Client: The target is an ABC transporter substrate-binding protein from Sphingomonadales.

Target sequence: MRIPALFALAAAAVSLAGCDDFPKDPDGTLDRVRAERSFRVGLIAPHEGPGAEAGRAFLGRVAAATGAQPVIEAGSAEPLLKRLEEGELDLVIGAMHEKSPWATSVSLLPPLAQTVTPHGKIRLLPIARNGENAWITLLHGEAKAAGVPE

Starting binder: NLYYRLQQIFLKLLEIRDILRKELKKAGGKSEEIKKALKIVKIALLIINKETEKEHKKYKKEKQ

Computed backbone of the complex, before any changes:
Amino acid sequence: MRIPALFALAAAAVSLAGCDDFPKDPDGTLDRVRAERSFRVGLIAPHEGPGAEAGRAFLGRVAAATGAQPVIEAGSAEPLLKRLEEGELDLVIGAMHEKSPWATSVSLLPPLAQTVTPHGKIRLLPIARNGENAWITLLHGEAKAAGVPE
Amino acid sequence: NLYYRLQQIFLKLLEIRDILRKELKKAGGKSEEIKKALKIVKIALLIINKETEKEHKKYKKEKQ
Repeated sequence: MRIPALFALAAAAVSLAGCDDFPKDPDGTLDRVRAERSFRVGLIAPHEGPGAEAGRAFLGRVAAATGAQPVIEAGSAEPLLKRLEEGELDLVIGAMHEKSPWATSVSLLPPLAQTVTPHGKIRLLPIARNGENAWITLLHGEAKAAGVPE
Repeated sequence: NLYYRLQQIFLKLLEIRDILRKELKKAGGKSEEIKKALKIVKIALLIINKETEKEHKKYKKEKQ
């Protein structure tokens, strides 16, 4: 096979147009997670049902993708989400209603699990700080791979 | 606030990318039109994220 200059040009053009790494984390979350080999996780009111397995699978996928280990603390939704919004946590996992006052203050990612109750659907979501978009892009992909769409 | 609106747009573009990826898989990876749409969405993600970062820096700078 001859190697035309056209192939080399096309490969370079695709690389420039197809950047996978975004310099878009204002606080450098993805870079810090990779460098420190840890990411800070809040678990809203731990759940022993099917959601717990999906949550563990998701965290395992994120750990494998980053080379980092989750540092986990459990707690109530509002304190954990406030710390996430302020940058004291990198990720929160928990149930979220679409009417939550937090729905635009944080980034809600694809659901990891769903349970139907007499009162409606409860979805276990990974939740990230707004604007950390390289981190969010990685989490989004891992959530789609780990979760079950409803 | 423009910063929050741009962030919501970024998240929607990620969902559109996922939909297009699913449609490409259904087409056996062979639809050139879907591949082109994915390229366009990837460019949109880059542009929106750059504007989001700029608005975040602008807001912090003006508060000082």

Consultant: Every structure and outcome here is computed rather than measured, so real binding may differ.

Client: What happens with Asn49Asp and His56Tyr in the binder's second helix?

Consultant: Asn49 hydrogen-bonds to the target's Asn133, and His56 rests against its Pro26. The mutant is predicted to bind more tightly and becomes the running best. Asp49 keeps the Asn133 bond, meets Pro23 and bonds to the Lys24 backbone, while Tyr56 stays on Pro26 and bonds to Asp27. A firmer hold on this target loop probably helps, though either substitution could be responsible.

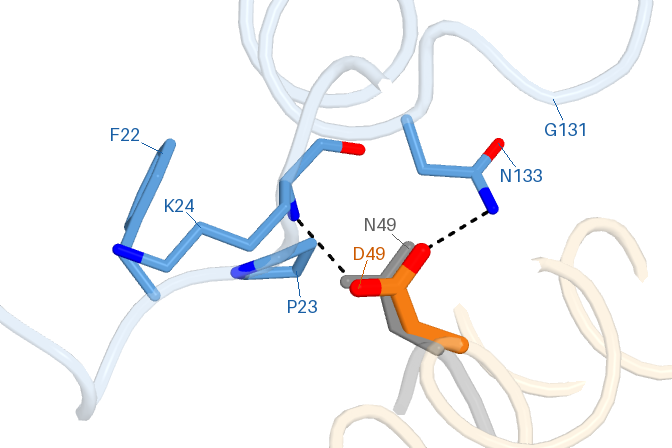
Asn49Asp near target Pro23, Lys24 and Asn133, with the old side chain gray, the new one orange and target residues blue. Each close-up shows one of several predicted models, with close polar atoms joined by dashes; only those that persist from model to model count as bonds in the text.

Client: And Tyr3Glu with Leu14Asn, in the first helix?

Consultant: Tyr3 lies against the target's Asn130 and bonds to its backbone; Leu14 sits on target Thr137 and His140. This pair is predicted to be severely damaging and is dropped. The model cannot place the binder reliably. Trading a ring and a hydrophobic side chain for smaller polar ones may remove packing at both sites.

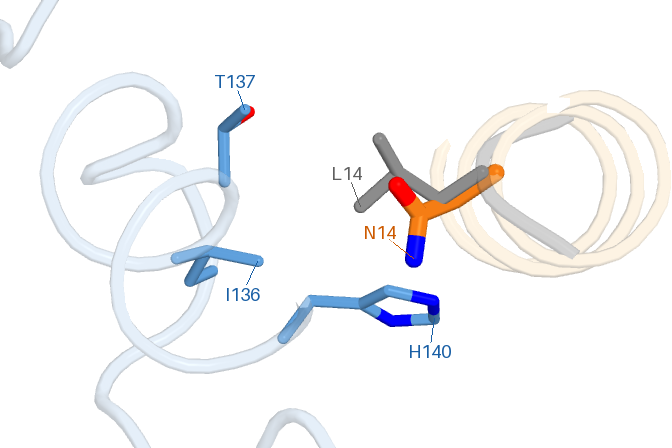
Leu14Asn laid onto the earlier design's pose, beside target Ile136, Thr137 and His140.

Client: What about Glu53Asn alone?

Consultant: Glu53, in the second helix, only grazes the target's Pro26. The substitution is predicted to be advantageous and joins the running best. Asn53 merely brushes target Lys24, Pro26 and Gly131, so the contacts do not explain the gain. Removing a negative charge near an acidic loop is one possibility.

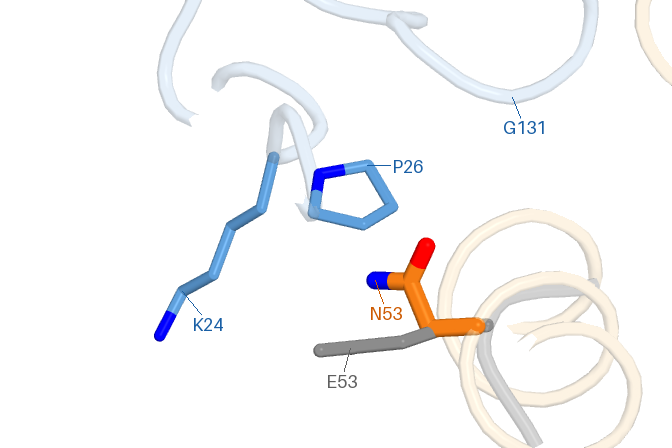
Glu53Asn with target Lys24, Pro26 and Gly131.

Client: How does Gln7Ser fare?

Consultant: Gln7, in the first helix, bonds to the target's Ser107, Asn133 and Gly131 backbone, and leans on Asn130. Serine is predicted to be tolerated, with no clear gain, so Gln7 stays. Ser7 keeps the Ser107 and Gly131 bonds and swaps Asn133 for Asn130, while binder Tyr4 picks up a bond to target Glu85. A smaller polar residue can apparently serve this network too.

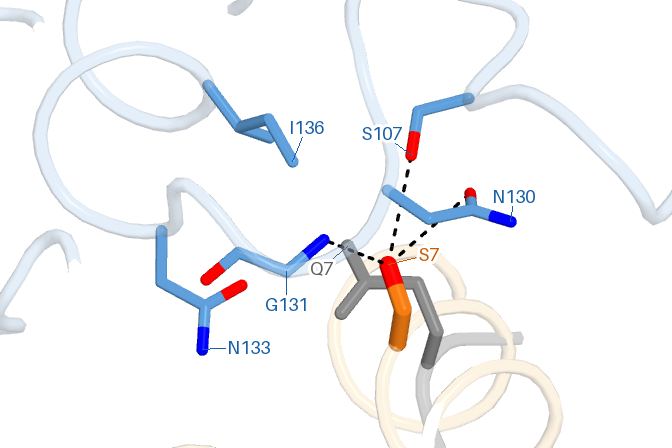
Gln7Ser among target Ser107, Asn130, Gly131 and Asn133.

Client: Suppose Gln7Tyr comes with Asp18Asn?

Consultant: Gln7 holds that same network, and Asp18, farther along the helix, bonds to the target's His140 and touches Lys144. The mutant is predicted to bind far more weakly and is set aside. No dependable binding arrangement emerges. Tyrosine may be too bulky for glutamine's place, but the lost charge at position 18 could contribute.

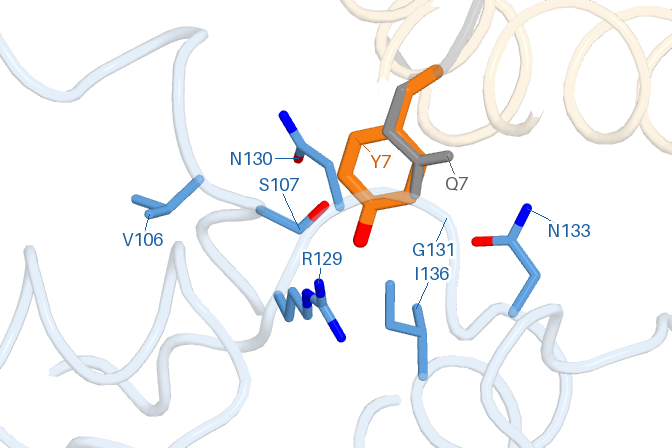
Gln7Tyr laid onto the earlier design's pose, amid target Ser107, Asn130, Gly131 and Asn133.

Client: What of Gln7His with Leu46Trp?

Consultant: Gln7 again starts with its bonds to Ser107, Gly131 and Asn133, while Leu46, in the second helix, covers the target's Asp21, Phe22 and Pro23. Together the substitutions are predicted to destabilize the complex greatly, and neither is kept. The binder's placement is too uncertain to assign contacts. A rigid ring may fit poorly at position 7, although tryptophan could also crowd the loop.

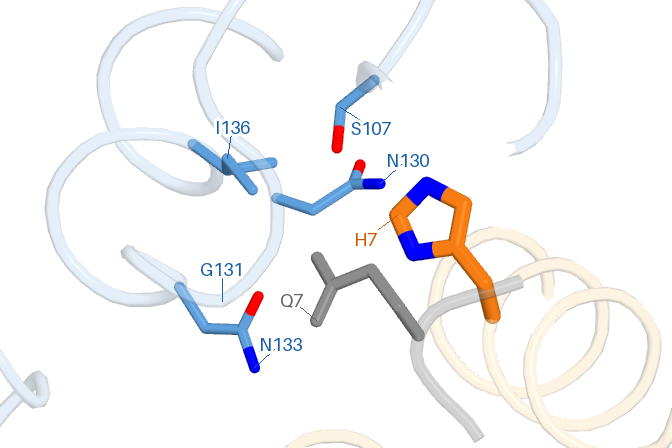
Gln7His with target Ser107, Asn130, Gly131 and Asn133.

Client: Next, Tyr4Gln and Asp18Phe?

Consultant: Tyr4, early in the first helix, skims the target's Glu85, Thr104 and Asn130; Asp18 bonds to His140 and touches Lys144. This mutant is superior by the score, and both substitutions carry forward. Gln4 settles against Thr104 and Phe18 against Lys144, while binder Glu15 now bonds to His140. The ring may suit lysine's hydrocarbon stem, but its share of the gain is unknown.

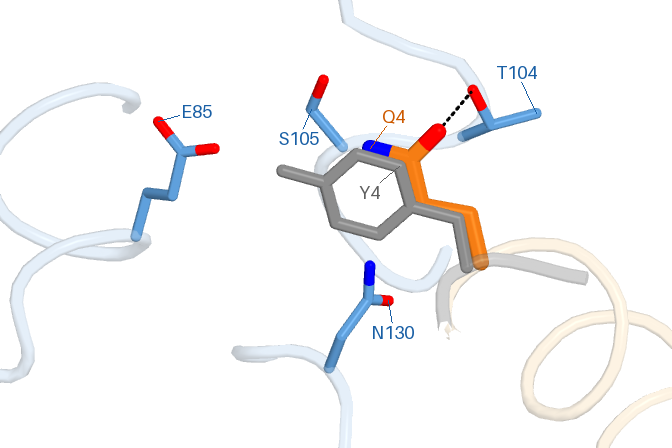
Tyr4Gln near target Glu85, Thr104 and Asn130.

Client: How about Tyr3Asn with Leu14Asn?

Consultant: Tyr3 still engages the target's Asn130, and Leu14 its Thr137 and His140. Much weaker binding is predicted, so the running best stands. Asn3 finds no lasting partner, while Asn14 bonds to Thr137. That bond and new contacts elsewhere apparently cannot replace the lost packing. Both mutants containing Asn14 also alter position 3, so the blame cannot be divided.

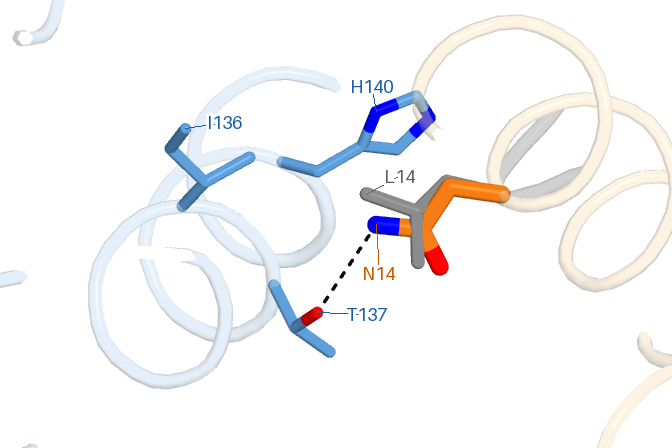
Leu14Asn beside target Ile136, Thr137 and His140.

Client: What do Phe18Tyr and Asp49Thr do?

Consultant: Phe18 rests on the target's Lys144; Asp49 touches Pro23 and bonds to Asn133 and the Lys24 backbone. The pair is predicted to bind about as tightly and is not adopted. Tyr18 stays on Lys144. Thr49 keeps the Asn133 bond and nestles against Phe22 and Pro23, while binder Asn53 takes over the Lys24 bond. Position 49 may therefore need a hydrogen-bonding group more than a charge.

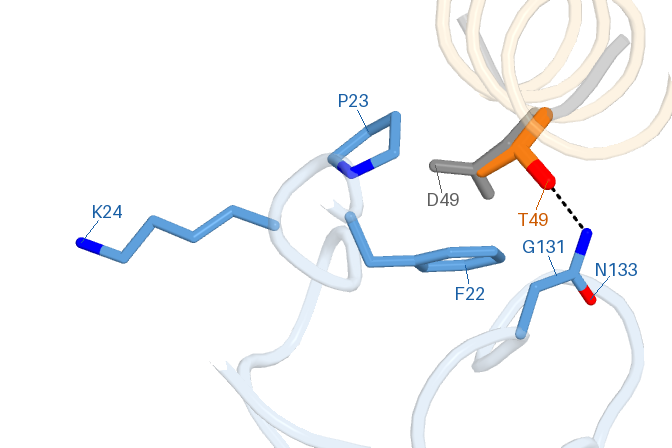
Asp49Thr with target Phe22, Pro23, Lys24 and Asn133.

Client: And Gln4His with Leu11Tyr?

Consultant: Both sit in the first helix, Gln4 against the target's Thr104 and Leu11 against Ser107. The combination is predicted to be highly damaging and is discarded. The model finds no trustworthy fit. Since position 4 has already accommodated a ring, I suspect crowding by Tyr11, though it is never tested alone.

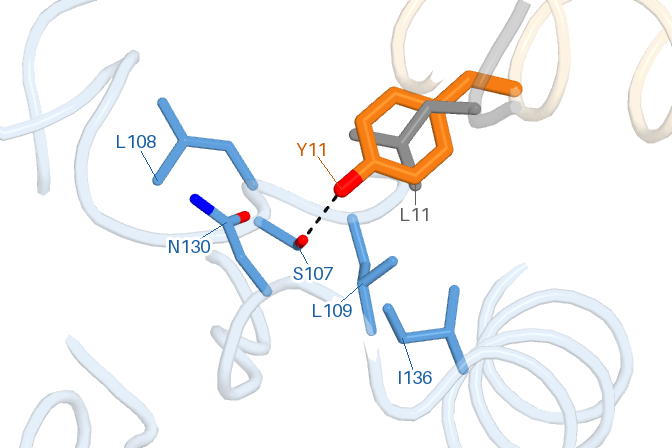
Leu11Tyr near target Ser107, Leu108 and Leu109.

Client: What does Glu15Thr do by itself?

Consultant: Glu15, in the first helix, bonds to the target's His140 and forms a salt bridge with Lys144. With threonine, the binder is predicted to bind more weakly, so glutamate stays. Thr15 preserves the His140 bond but, being short and neutral, loses the salt bridge. That charge pairing is the likely difference.

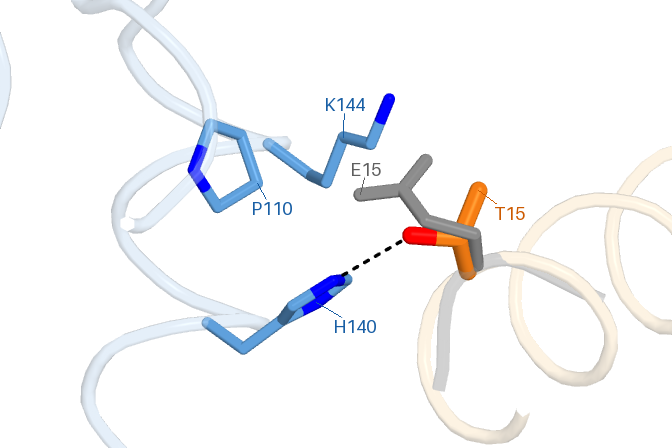
Glu15Thr with target His140 and Lys144.

Client: What about Tyr3Phe?

Consultant: Tyr3 presses against the target's Asn130 and bonds to its backbone. The substitution is predicted to stabilize the complex and enters the running best. Phe3 gives up the bond and lies across Asn130 and Gly131. The ring's fit against this loop seems to matter more than the hydroxyl.

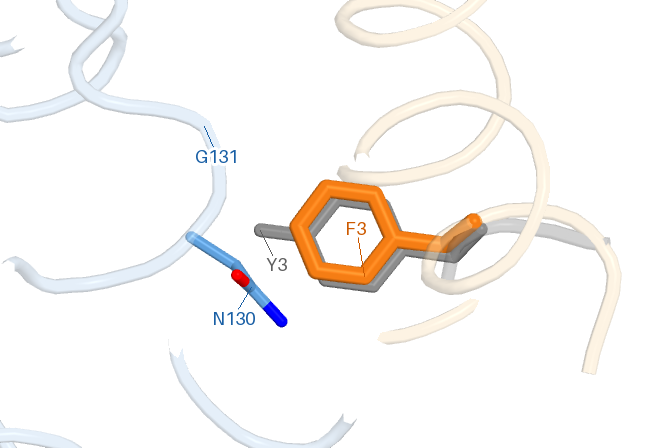
Tyr3Phe against target Asn130 and Gly131.

Client: How do Gln4Asn and Phe18Asp compare?

Consultant: Gln4 touches the target's Thr104, and Phe18 its Lys144. The mutant is about level by the score, leaving the running best unchanged. Asn4 keeps Thr104 and adds a bond to Asn130. Asp18 touches Lys144 and regains its His140 bond, while binder Glu15 loses its own. These exchanges may cancel, which suggests a ring at position 18 is optional.

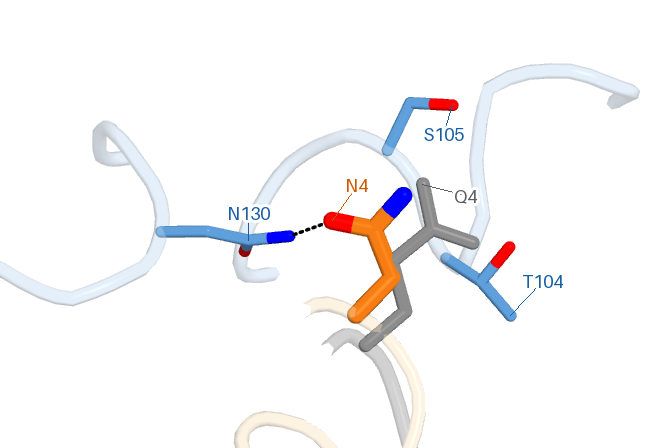
Gln4Asn near target Thr104, Ser105 and Asn130.

Client: And Leu46Phe?

Consultant: Leu46 now lies against the target's Asp21 and Phe22. Phenylalanine is predicted to be tolerated without benefit, so leucine remains. Phe46 contacts only Phe22, and pairing the rings perhaps just offsets the lost Asp21 contact.

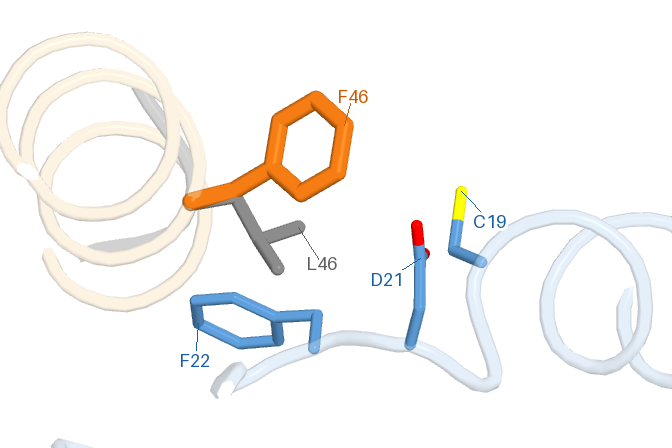
Leu46Phe beside target Asp21 and Phe22.

Client: What happens with Phe3Leu and Phe18Leu?

Consultant: Phe3 covers the target's Asn130 and Gly131, and Phe18 meets Lys144. This mutant is inferior by the score and is not retained. Leu18 touches both His140 and Lys144, but Leu3 makes no consistent contact, and binder Gln7 loses its Ser107 bond. Position 3 is the likelier cause, suggesting that hydrophobicity without a ring is insufficient there.

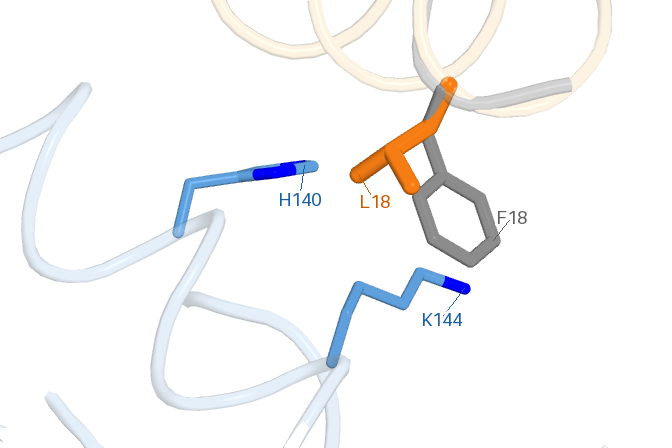
Phe18Leu with target His140 and Lys144.

Client: What about Thr52Ile?

Consultant: Thr52, in the second helix, makes only glancing contact with the target's Asn133. The mutant is predicted to bind more tightly and becomes the running best. Ile52 just skirts target Gly131 and Asn133, so contacts offer little explanation. Isoleucine might support the helix better than threonine does.

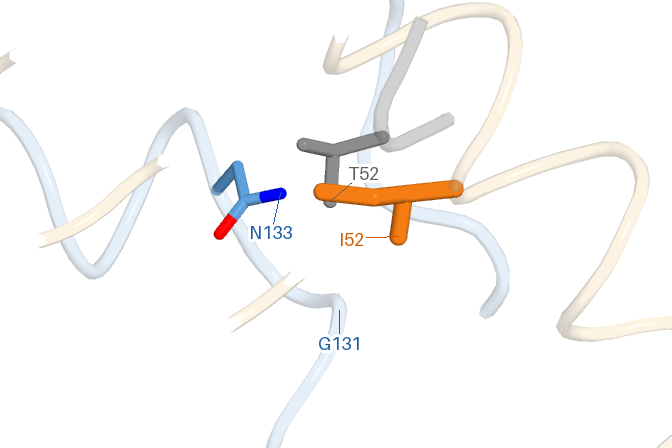
Thr52Ile near target Gly131 and Asn133.

Client: Which design comes out best overall?

Consultant: That one, carrying Tyr3Phe, Tyr4Gln, Asp18Phe, Asn49Asp, Thr52Ile, Glu53Asn and His56Tyr. It is predicted to bind far more tightly than the start, with a confidently modelled interface.

Final binder: NLFQRLQQIFLKLLEIRFILRKELKKAGGKSEEIKKALKIVKIALLIIDKEINKEYKKYKKEKQ

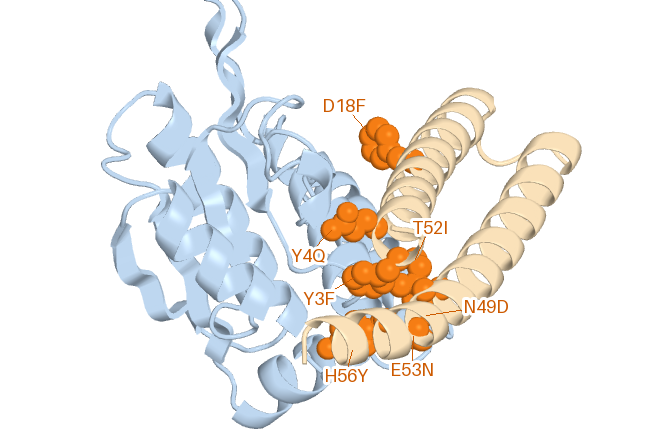
The whole final complex, with the target pale blue, the binder pale orange and side chains that differ from the start as orange spheres.

Client: So what does this target want from a binder?

Consultant: In the binder's first helix, the predictions favor phenylalanine at position 3 against target Asn130 and Gly131, and glutamine or serine at 7, bonding to Ser107 and the loop around Gly131. They favor keeping leucine at 11 and 14, against Ser107 and the Thr137 and His140 patch, although that evidence comes from paired substitutions. Glutamate at 15 supplies the salt bridge to Lys144. Positions 4 and 18 look more permissive.

In the second helix, they favor leucine or phenylalanine at 46 against target Phe22, a small side chain at 49 that bonds to Asn133, and tyrosine at 56 reaching Pro26 and Asp27. Isoleucine at 52 and asparagine at 53 help for less clear reasons.

The predictions argue against losing the charge at 15 and, with less certainty about individual causes, against rings at 7 or 11, removing the ring at 3, and asparagine at 14.